Researcher: A valine on one helix of the target, an ANTAR domain-containing protein, lies among the hydrophobic side chains of a 65-residue minibinder.

The target sequence is: MRLRDEIVGALNLFRATPGPFDPAATPLAQALADVATISLLQQRSMHRSTVLNEQLQTALNSRVLIEQAKGKLAERRGIDMEQAFTTLRGYARAHNRRLSDLARAFIDDSEPLPGLRS

The starting binder is: SKIVFPPLIKVSKDGDTLYLLEVIIEDGRITVYLRIYDFETEEWTKLEANDDEEIVKIIRAFLAL

Folding the sequences together gives this model.
């Protein structure tokens, strides 16, 4: 595969600096070439990329909401971020709610959230 | 002379976990991040590999998912 060969060549150029023989160098170059090859194929799979992009965006948006809710709760209760996360997660589980949905409601003050706001 | 691979994304067969593999090559140094998201708990975890053996192991583990 021409792209894979080019990446392996580039990796070999970076590692052409004089030094002792590294018996792991070939497995490293092969692993990186495999990643590069699969990365190209994933980008060329339009349907698969669309679904994966939506899932990735969901994951990233959830992180933003949860980090913001942790900060707000930690400040309000005078607890650290780890304790704030544990509290939010426990509340979400106890009320059978998605953590990201709870985080949004807490940030926006859009719901009373009994036992969390007090 | 910075090379950033397009990130690789996988979702587990049960749909519960998203894996994101990032490879960065800068000035002859290779760094690999494996970012893991649990759709149920909505938590991100990050693993970082900087030496050759760790990089091979983390990449091989990702590709076997």
């Amino acid at each position: 595969m021409r792209l894979r060969d080019e990446i392996v060549g580039a990796l070999n150029l970076f590692r052409a600096t004089p030094g002792p023989f590294d018996p792991a160098a070939t497995p490293l170059a092969q692993a990186l070439a495999d990643v590069a090859t699969i990365s190209l194929l994933q980008q060329r799979s339009m349907h698969r990329s669309t679904v994966l992009n939506e899932q990735l965006q969901t994951a990233l948006n959830s992180r933003v909401l949860i980090e913001q809710a942790k900060g707000k709760l930690a400040e309000r209760r005078g607890i650290d971020m780890e304790q704030a996360f544990t509290t939010l997660r426990g509340y979400a589980r106890a009320h059978n709610r998605r953590l990201s949905d709870l985080a949004r409601a807490f940030i926006d003050d859009s719901e009373p959230l009994p036992g969390l706001r007090s | 002379s910075k090379i950033v691979f397009p990130p690789l994304i996988k979702v587990s067969k049960d749909g519960d976990t998203l894996y994101l593999l990032e490879v960065i090559i800068e000035d002859g140094r290779i760094t690999v991040y494996l970012r893991i998201y649990d759709f149920e708990t909505e938590e991100w975890t990050k693993l970082e590999a900087n030496d050759d053996e760790e990089i091979v192991k983390i990449i091989r583990a990702f590709l076997a998912l």

Modeller: Every structure and outcome here reflects a computed picture of the interface, not a measurement. Replacements are always in the binder, and each mutant is compared with the template, the best design so far.

Researcher: What does Ile3→Phe/Arg29→Lys do? Neither original residue has a steady target contact.

Modeller: The calculation has no real preference, so the template stays. Phe3 reaches the target's Glu6, Ile7 and Ala10, while Lys29 finds no partner. Binder Pro6 loses its packing against target Ser39 and Gln43, which may offset the gain.

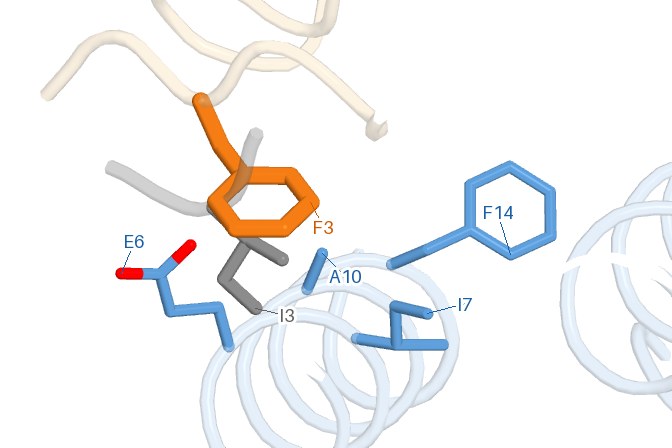
Ile3→Phe, with the old side chain gray, the new one orange, and target Glu6, Ile7, Ala10 and Phe14 blue. Here and below, any dashes link polar atoms that lie close in one sampled model; only those that persist from model to model count as bonds in the text.

Researcher: And Pro7→Ile/Leu18→Trp/Gly28→Phe?

Modeller: Pro7 grazes target Gln42, Leu18 rests on target Gln55 and Leu56, and Gly28 has no steady partner. This mutant is disfavored, with no reliable placement on the target. Tryptophan may be too bulky, or the loops may need their proline and glycine.

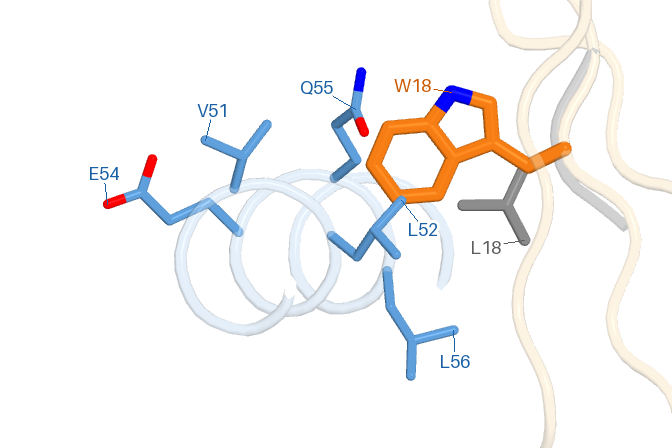
Leu18→Trp laid onto the template's pose, near target Gln55 and Leu56.

Researcher: What about Leu8→Gly/Ile9→Arg/Trp44→Tyr?

Modeller: Leu8 touches target Val35, Ile38, Ser39 and Gln42. Ile9 covers target Leu52 and Leu56, its backbone hydrogen-bonding to Gln42, and Trp44 lies against target Ala59 and Arg63. The calculation disfavors the mutant and cannot place it confidently. Lost hydrophobic packing is a plausible cause.

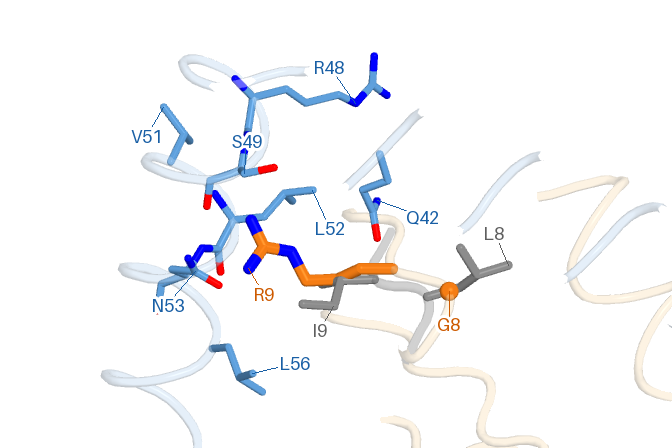
Leu8→Gly/Ile9→Arg laid onto the template's pose, near target Gln42, Leu52 and Leu56.

Researcher: How does Ile9→Gln/Glu42→Leu fare?

Modeller: Ile9 sits on those two leucines, and Glu42 hydrogen-bonds to target Leu99 and Ser100. The pair is disfavored, and its pose is uncertain. Either replacement could be mismatched: one brings a polar group to a greasy patch, and the other removes hydrogen-bond acceptors.

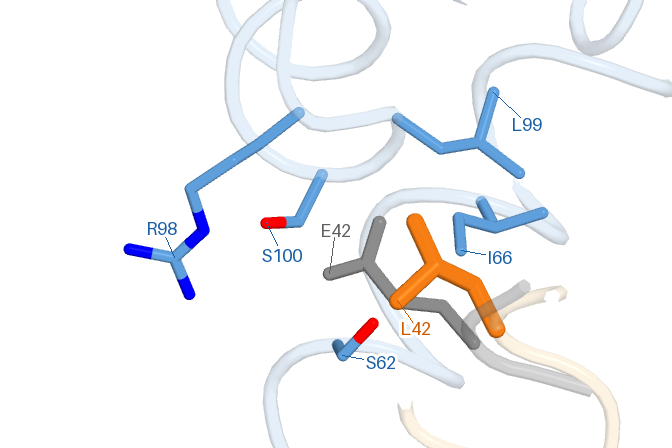
Glu42→Leu laid onto the template's pose, near target Arg98, Leu99 and Ser100.

Researcher: What happens with Arg35→Glu/Asp52→Pro?

Modeller: Arg35 has no steady contact, and Asp52 touches target Leu28. The calculation favors this mutant, which becomes the template. Glu35 forms a salt bridge with target Arg63, while Pro52 keeps the Leu28 contact. Complementary charge probably helps, though proline may also contribute by stiffening its end of the binder's helix.

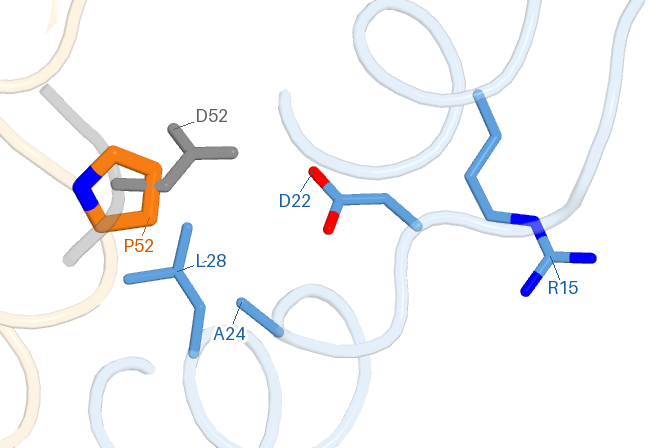
Asp52→Pro with target Asp22, Ala24 and Leu28.

Researcher: And Leu8→Ile/Thr17→Lys?

Modeller: Leu8 spans target Val35, Ile38, Ser39 and Gln42, while Thr17 lacks a steady partner. This pair is favored and carried forward. Ile8 keeps those contacts except Gln42, Lys17 adds none, and binder Glu42 loses a hydrogen bond to target Ser62. The contacts don't explain the gain, although branched isoleucine generally suits a strand.

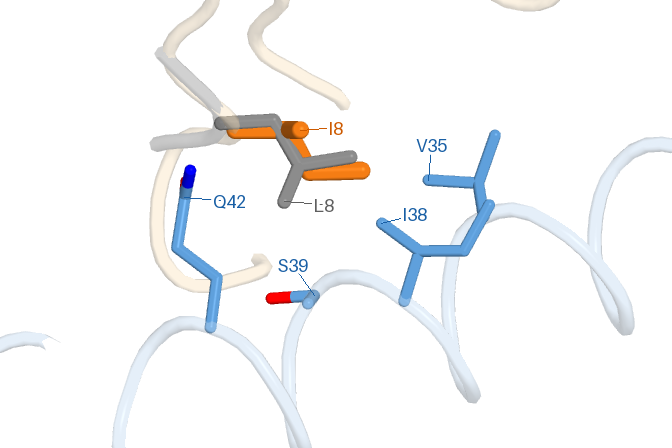
Leu8→Ile with target Val35, Ile38, Ser39 and Gln42.

Researcher: What about Ile3→Lys/Pro7→Gln?

Modeller: In this template, Ile3 touches target Glu6 and Pro7 brushes target Gln42. The mutant is neither favored nor disfavored, and is not kept. Lys3 makes a salt bridge with Glu6, and Gln7 still only brushes Gln42. An ion pair at the rim may be worth little when water competes.

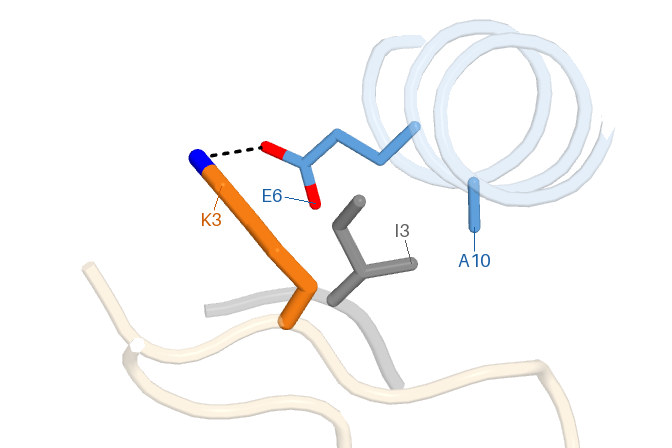
Ile3→Lys with target Glu6 and Ala10.

Researcher: How does Val11→Leu/Leu20→Lys/Glu35→Asp compare?

Modeller: Val11 meets target Gln55, Leu20 skims target Leu56, and Glu35 pairs with target Arg63. The calculation strongly disfavors the mutant and settles on no dependable pose. A lysine beside hydrophobic Leu56 could be costly, but the other replacements may share the blame.

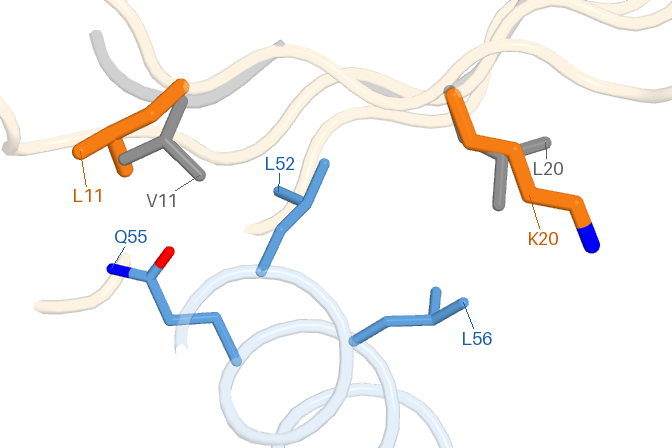
Val11→Leu/Leu20→Lys laid onto the template's pose, near target Leu52, Gln55 and Leu56.

Researcher: And Leu20→Ile/Tyr37→Phe/Ile55→Val?

Modeller: Leu20 skims target Leu56, Tyr37 lies on target Ala59 and hydrogen-bonds to Ser62, and Ile55 touches target Leu28. Favored by the calculation, this becomes the template. The new side chains keep the same neighbors, but Phe37 has no hydroxyl, and Ser62 regains its bond to binder Glu42. That exchange may help, even though binder Trp44 loses a hydrogen bond to Ala59. No replacement can be credited alone.

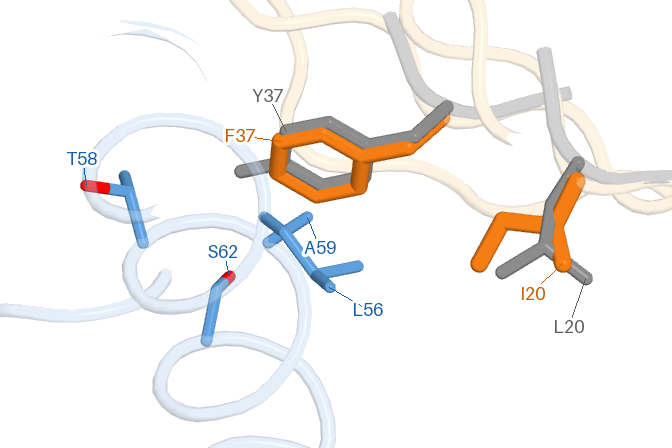
Leu20→Ile/Tyr37→Phe with target Leu56, Ala59 and Ser62.

Researcher: What does Ile9→Ala/Glu35→Asp/Leu63→Ile do?

Modeller: Ile9 covers target Leu52 and Leu56, Glu35 pairs with target Arg63, and Leu63 touches target Ile38. The combination is strongly disfavored. Ala9 keeps the backbone hydrogen bond but no longer reaches Leu52, and binder Leu18 leaves target Gln55. Asp35 retains the salt bridge and Ile63 adds target Asp34, so thinner packing around position 9 seems the likeliest cause.

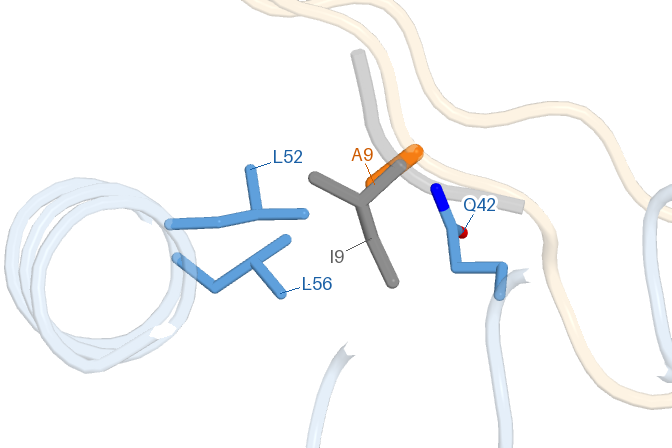
Ile9→Ala with target Gln42, Leu52 and Leu56.

Researcher: What about Ser1→Thr/Phe37→Met/Ile59→Leu?

Modeller: Ser1 has no steady contact, Phe37 lies on target Ala59 and Ser62, and Ile59 meets target Ala31 and Val35. The calculation disfavors this one. Leu59 adds target Leu32, but Met37 loses Ser62, and binder Pro6 and Ile8 each give up some packing. Those losses may outweigh the additions.

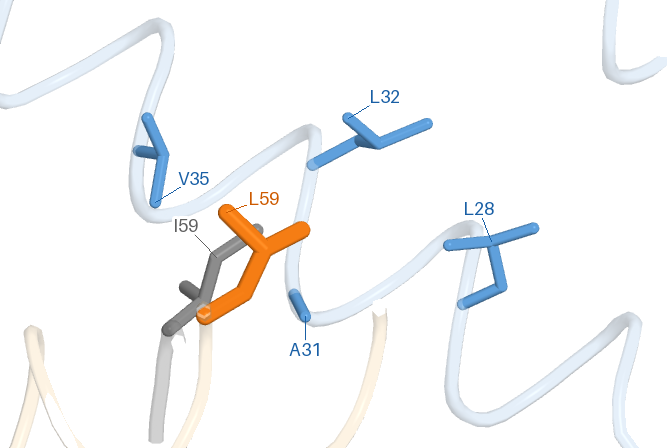
Ile59→Leu with target Ala31, Leu32 and Val35.

Researcher: And Phe5→Ile/Pro6→Val/Phe39→Leu?

Modeller: Phe5 nestles among target Ile7, Val35 and Ala36, Pro6 against target Ser39 and Gln43, and Phe39 against target Gln55. This mutant is heavily disfavored. Ile5 loses Ala36, while Val6 and Leu39 keep only their backbone hydrogen bonds. The rings probably fill space that these branched side chains cannot.

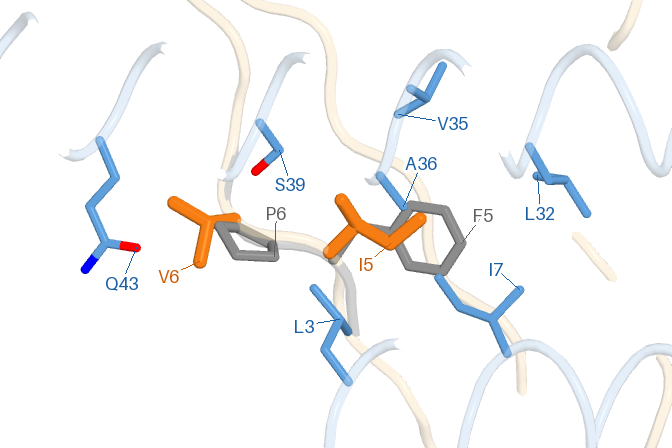
Phe5→Ile/Pro6→Val with target Ile7, Val35, Ala36, Ser39 and Gln43.

Researcher: How does Ile9→Pro/Glu35→Tyr/Pro52→Asn fare?

Modeller: Ile9 has its leucine contacts and backbone bond to target Gln42, Glu35 pairs with target Arg63, and Pro52 now only grazes target Leu28. The mutant is disfavored by a wide margin, with no trustworthy pose. Proline lacks a backbone NH and may distort the strand, and tyrosine cannot supply the negative charge.

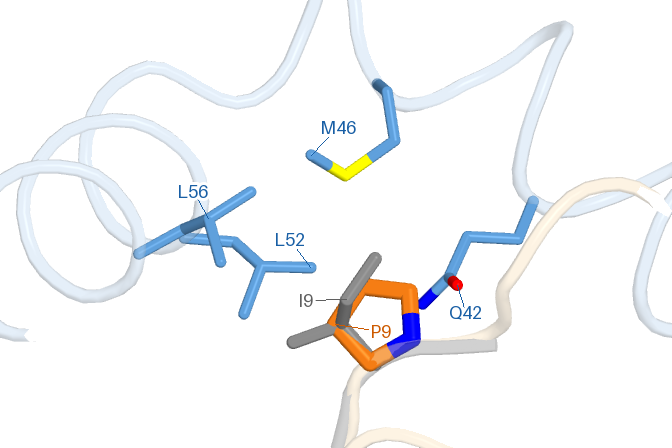
Ile9→Pro laid onto the template's pose, near target Gln42, Leu52 and Leu56.

Researcher: What happens with Ile8→Leu/Glu42→Asp?

Modeller: Ile8 touches target Val35, Ile38 and Ser39. Glu42 now has a salt bridge to target Arg98 and hydrogen bonds to Ser62, Ser100 and the backbone of Leu99 and Ser100. The calculation strongly disfavors the pair. Leu8 regains target Gln42. Asp42 keeps the salt bridge but loses the bonds to that backbone and sits near the like-charged target Asp101. Aspartate is probably too short, though the return to leucine may also cost something.

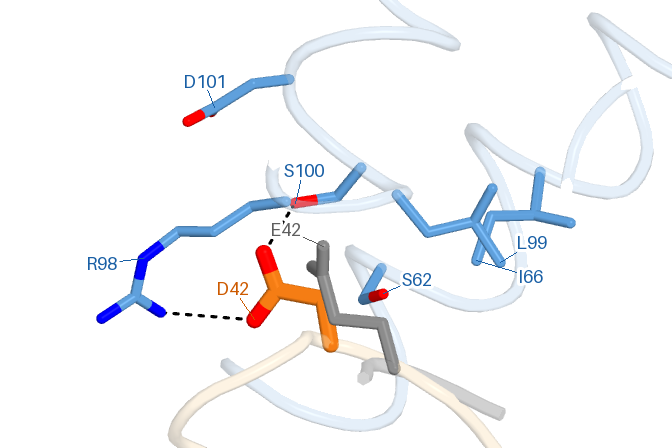
Glu42→Asp with target Ser62, Arg98, Leu99, Ser100 and Asp101.

Researcher: And Phe5→Gln/Glu42→Gln/Val56→Met?

Modeller: Phe5 lies among target Ile7, Val35 and Ala36, Glu42 holds that polar network, and Val56 touches target Pro27 and Leu28. This mutant is also strongly disfavored. Gln5 makes only glancing contact, and the binder's new Gln42 loses both the salt bridge and the bonds to the target backbone. Met56 adds target Ala31, apparently too little to compensate.

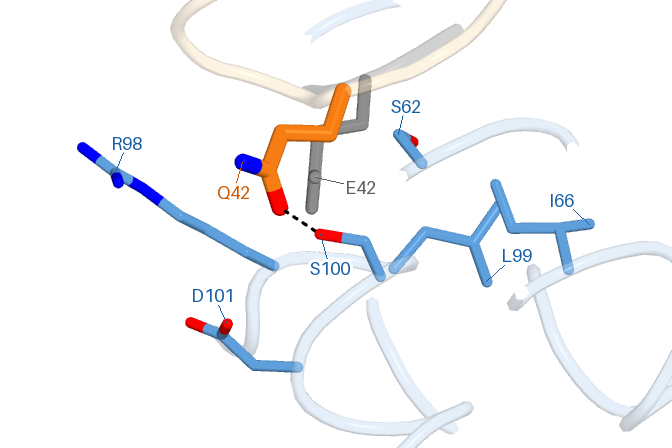
Glu42→Gln with target Ser62, Arg98, Leu99 and Ser100.

Researcher: What about Ile3→Phe/Ala49→Thr?

Modeller: Ile3 currently touches target Ala10, and Ala49 has no steady partner. The calculation rates the mutant about level with the template, which stays. Phe3 adds target Glu6 and Ile7, binder Ile30 gains target Phe14, and Thr49 adds nothing. Extra contact evidently does not guarantee a better prediction.

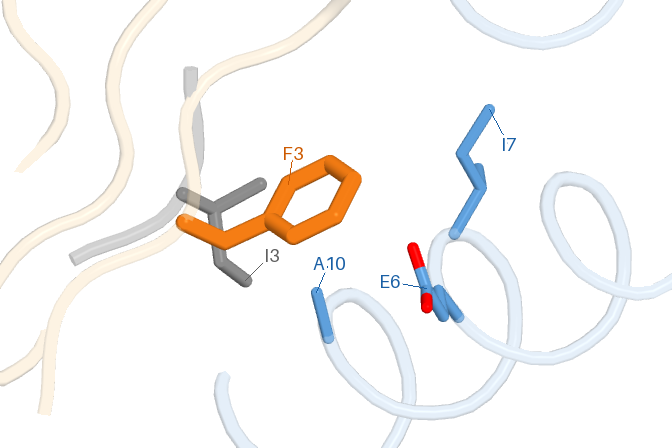
Ile3→Phe with target Glu6, Ile7 and Ala10.

Researcher: How does Ile8→Gln/Glu35→Lys compare?

Modeller: Ile8 rests on target Val35, Ile38 and Ser39, and Glu35 pairs with target Arg63. Strongly disfavored, this mutant has no convincing placement. Glutamine probably suits the hydrophobic patch poorly, and lysine would be expected to repel Arg63.

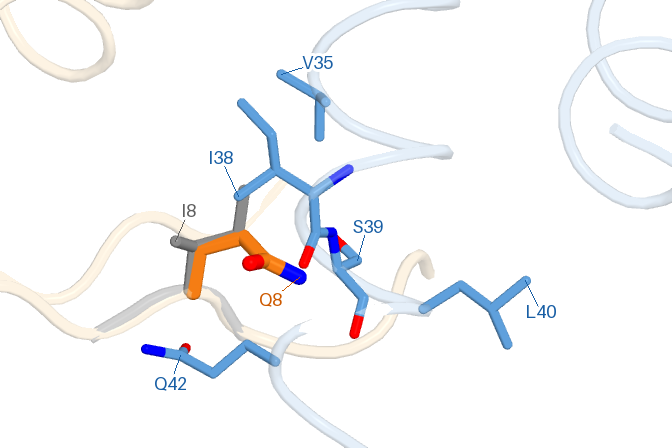
Ile8→Gln laid onto the template's pose, near target Val35, Ile38 and Ser39.

Researcher: And Phe37→Met/Glu42→Gln/Leu63→Ala?

Modeller: Phe37 covers target Ala59 and Ser62, Glu42 engages the target's Arg98 to Ser100 stretch, and Leu63 touches target Ile38. The calculation heavily disfavors the mutant and leaves its pose unresolved. Met37 and Gln42 each appear in another disfavored binder, suggesting that the ring and the charge matter, though neither is tested alone.

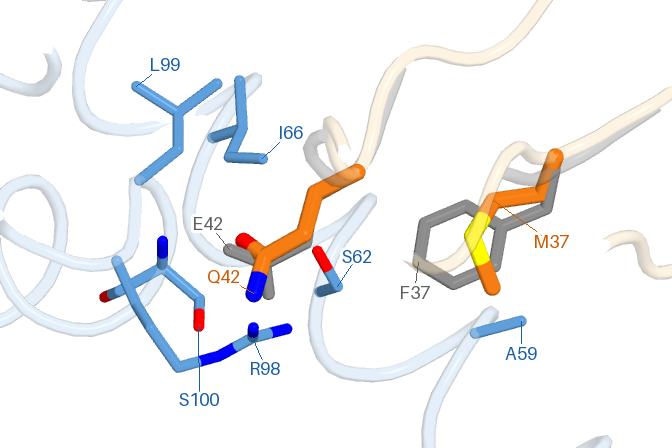
Phe37→Met/Glu42→Gln laid onto the template's pose, near target Ala59, Ser62, Arg98 and Ser100.

Researcher: What does Ile3→Phe/Asn50→Thr/Phe62→Val do?

Modeller: Ile3 touches target Ala10, while Asn50 and Phe62 have no steady contacts. The calculation favors this mutant, and it is carried forward. Phe3 spreads over target Glu6, Ile7 and Ala10, Thr50 grazes target Phe21, and Val62 has no partner. Binder Ile25 and Ile30 gain target Phe14, while binder Pro6 loses its hydrogen bond to target Ser39. Since the other Phe3 mutants show no gain, Thr50, Val62 or the combination may be responsible.

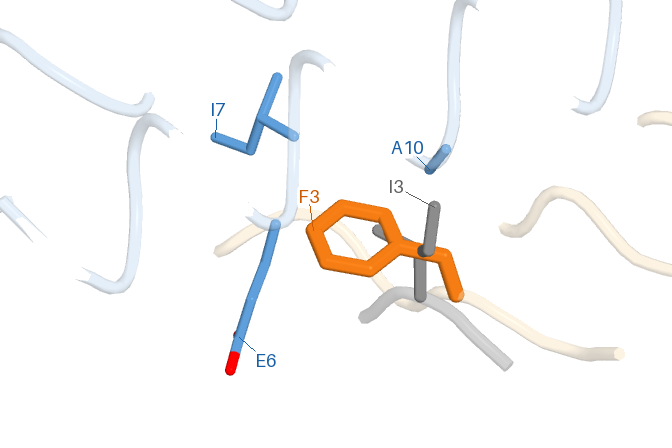
Ile3→Phe beside target Glu6, Ile7 and Ala10.

Researcher: Which design is best overall?

Modeller: That mutant, which is strongly favored over the start and has a confidently predicted interface. It carries Ile3→Phe/Leu8→Ile/Thr17→Lys/Leu20→Ile/Arg35→Glu/Tyr37→Phe/Asn50→Thr/Asp52→Pro/Ile55→Val/Phe62→Val.

Its sequence is: SKFVFPPIIKVSKDGDKLYILEVIIEDGRITVYLEIFDFETEEWTKLEATDPEEVVKIIRAVLAL

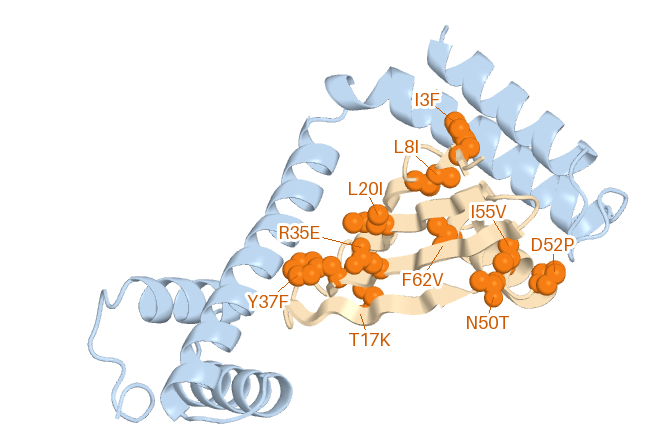
The whole final complex, with the target pale blue, the binder pale orange, and side chains that differ from the start as orange spheres.

Researcher: So what does this target want from a binder?

Modeller: The predictions favor hydrophobic cover for its helices. The target surface around Val35 takes an aromatic ring at binder position 5, proline at 6, and isoleucines at 8 and 59. Target Leu52 and Leu56 take a full-sized aliphatic residue at 9, with its backbone free to bond to target Gln42. Target Ala59 takes aromatic rings at 37 and 44.

They also favor two binder glutamates: Glu35 opposite target Arg63, and Glu42, which has both the charge for target Arg98 and the reach for the neighboring backbone. They disfavor mutants with small or polar residues at 8 or 9, proline at 9, lysine at 35, no ring at 5 or 37, or a shortened or neutral side chain at 42. Because every mutant combines replacements, these preferences for single positions remain inferences.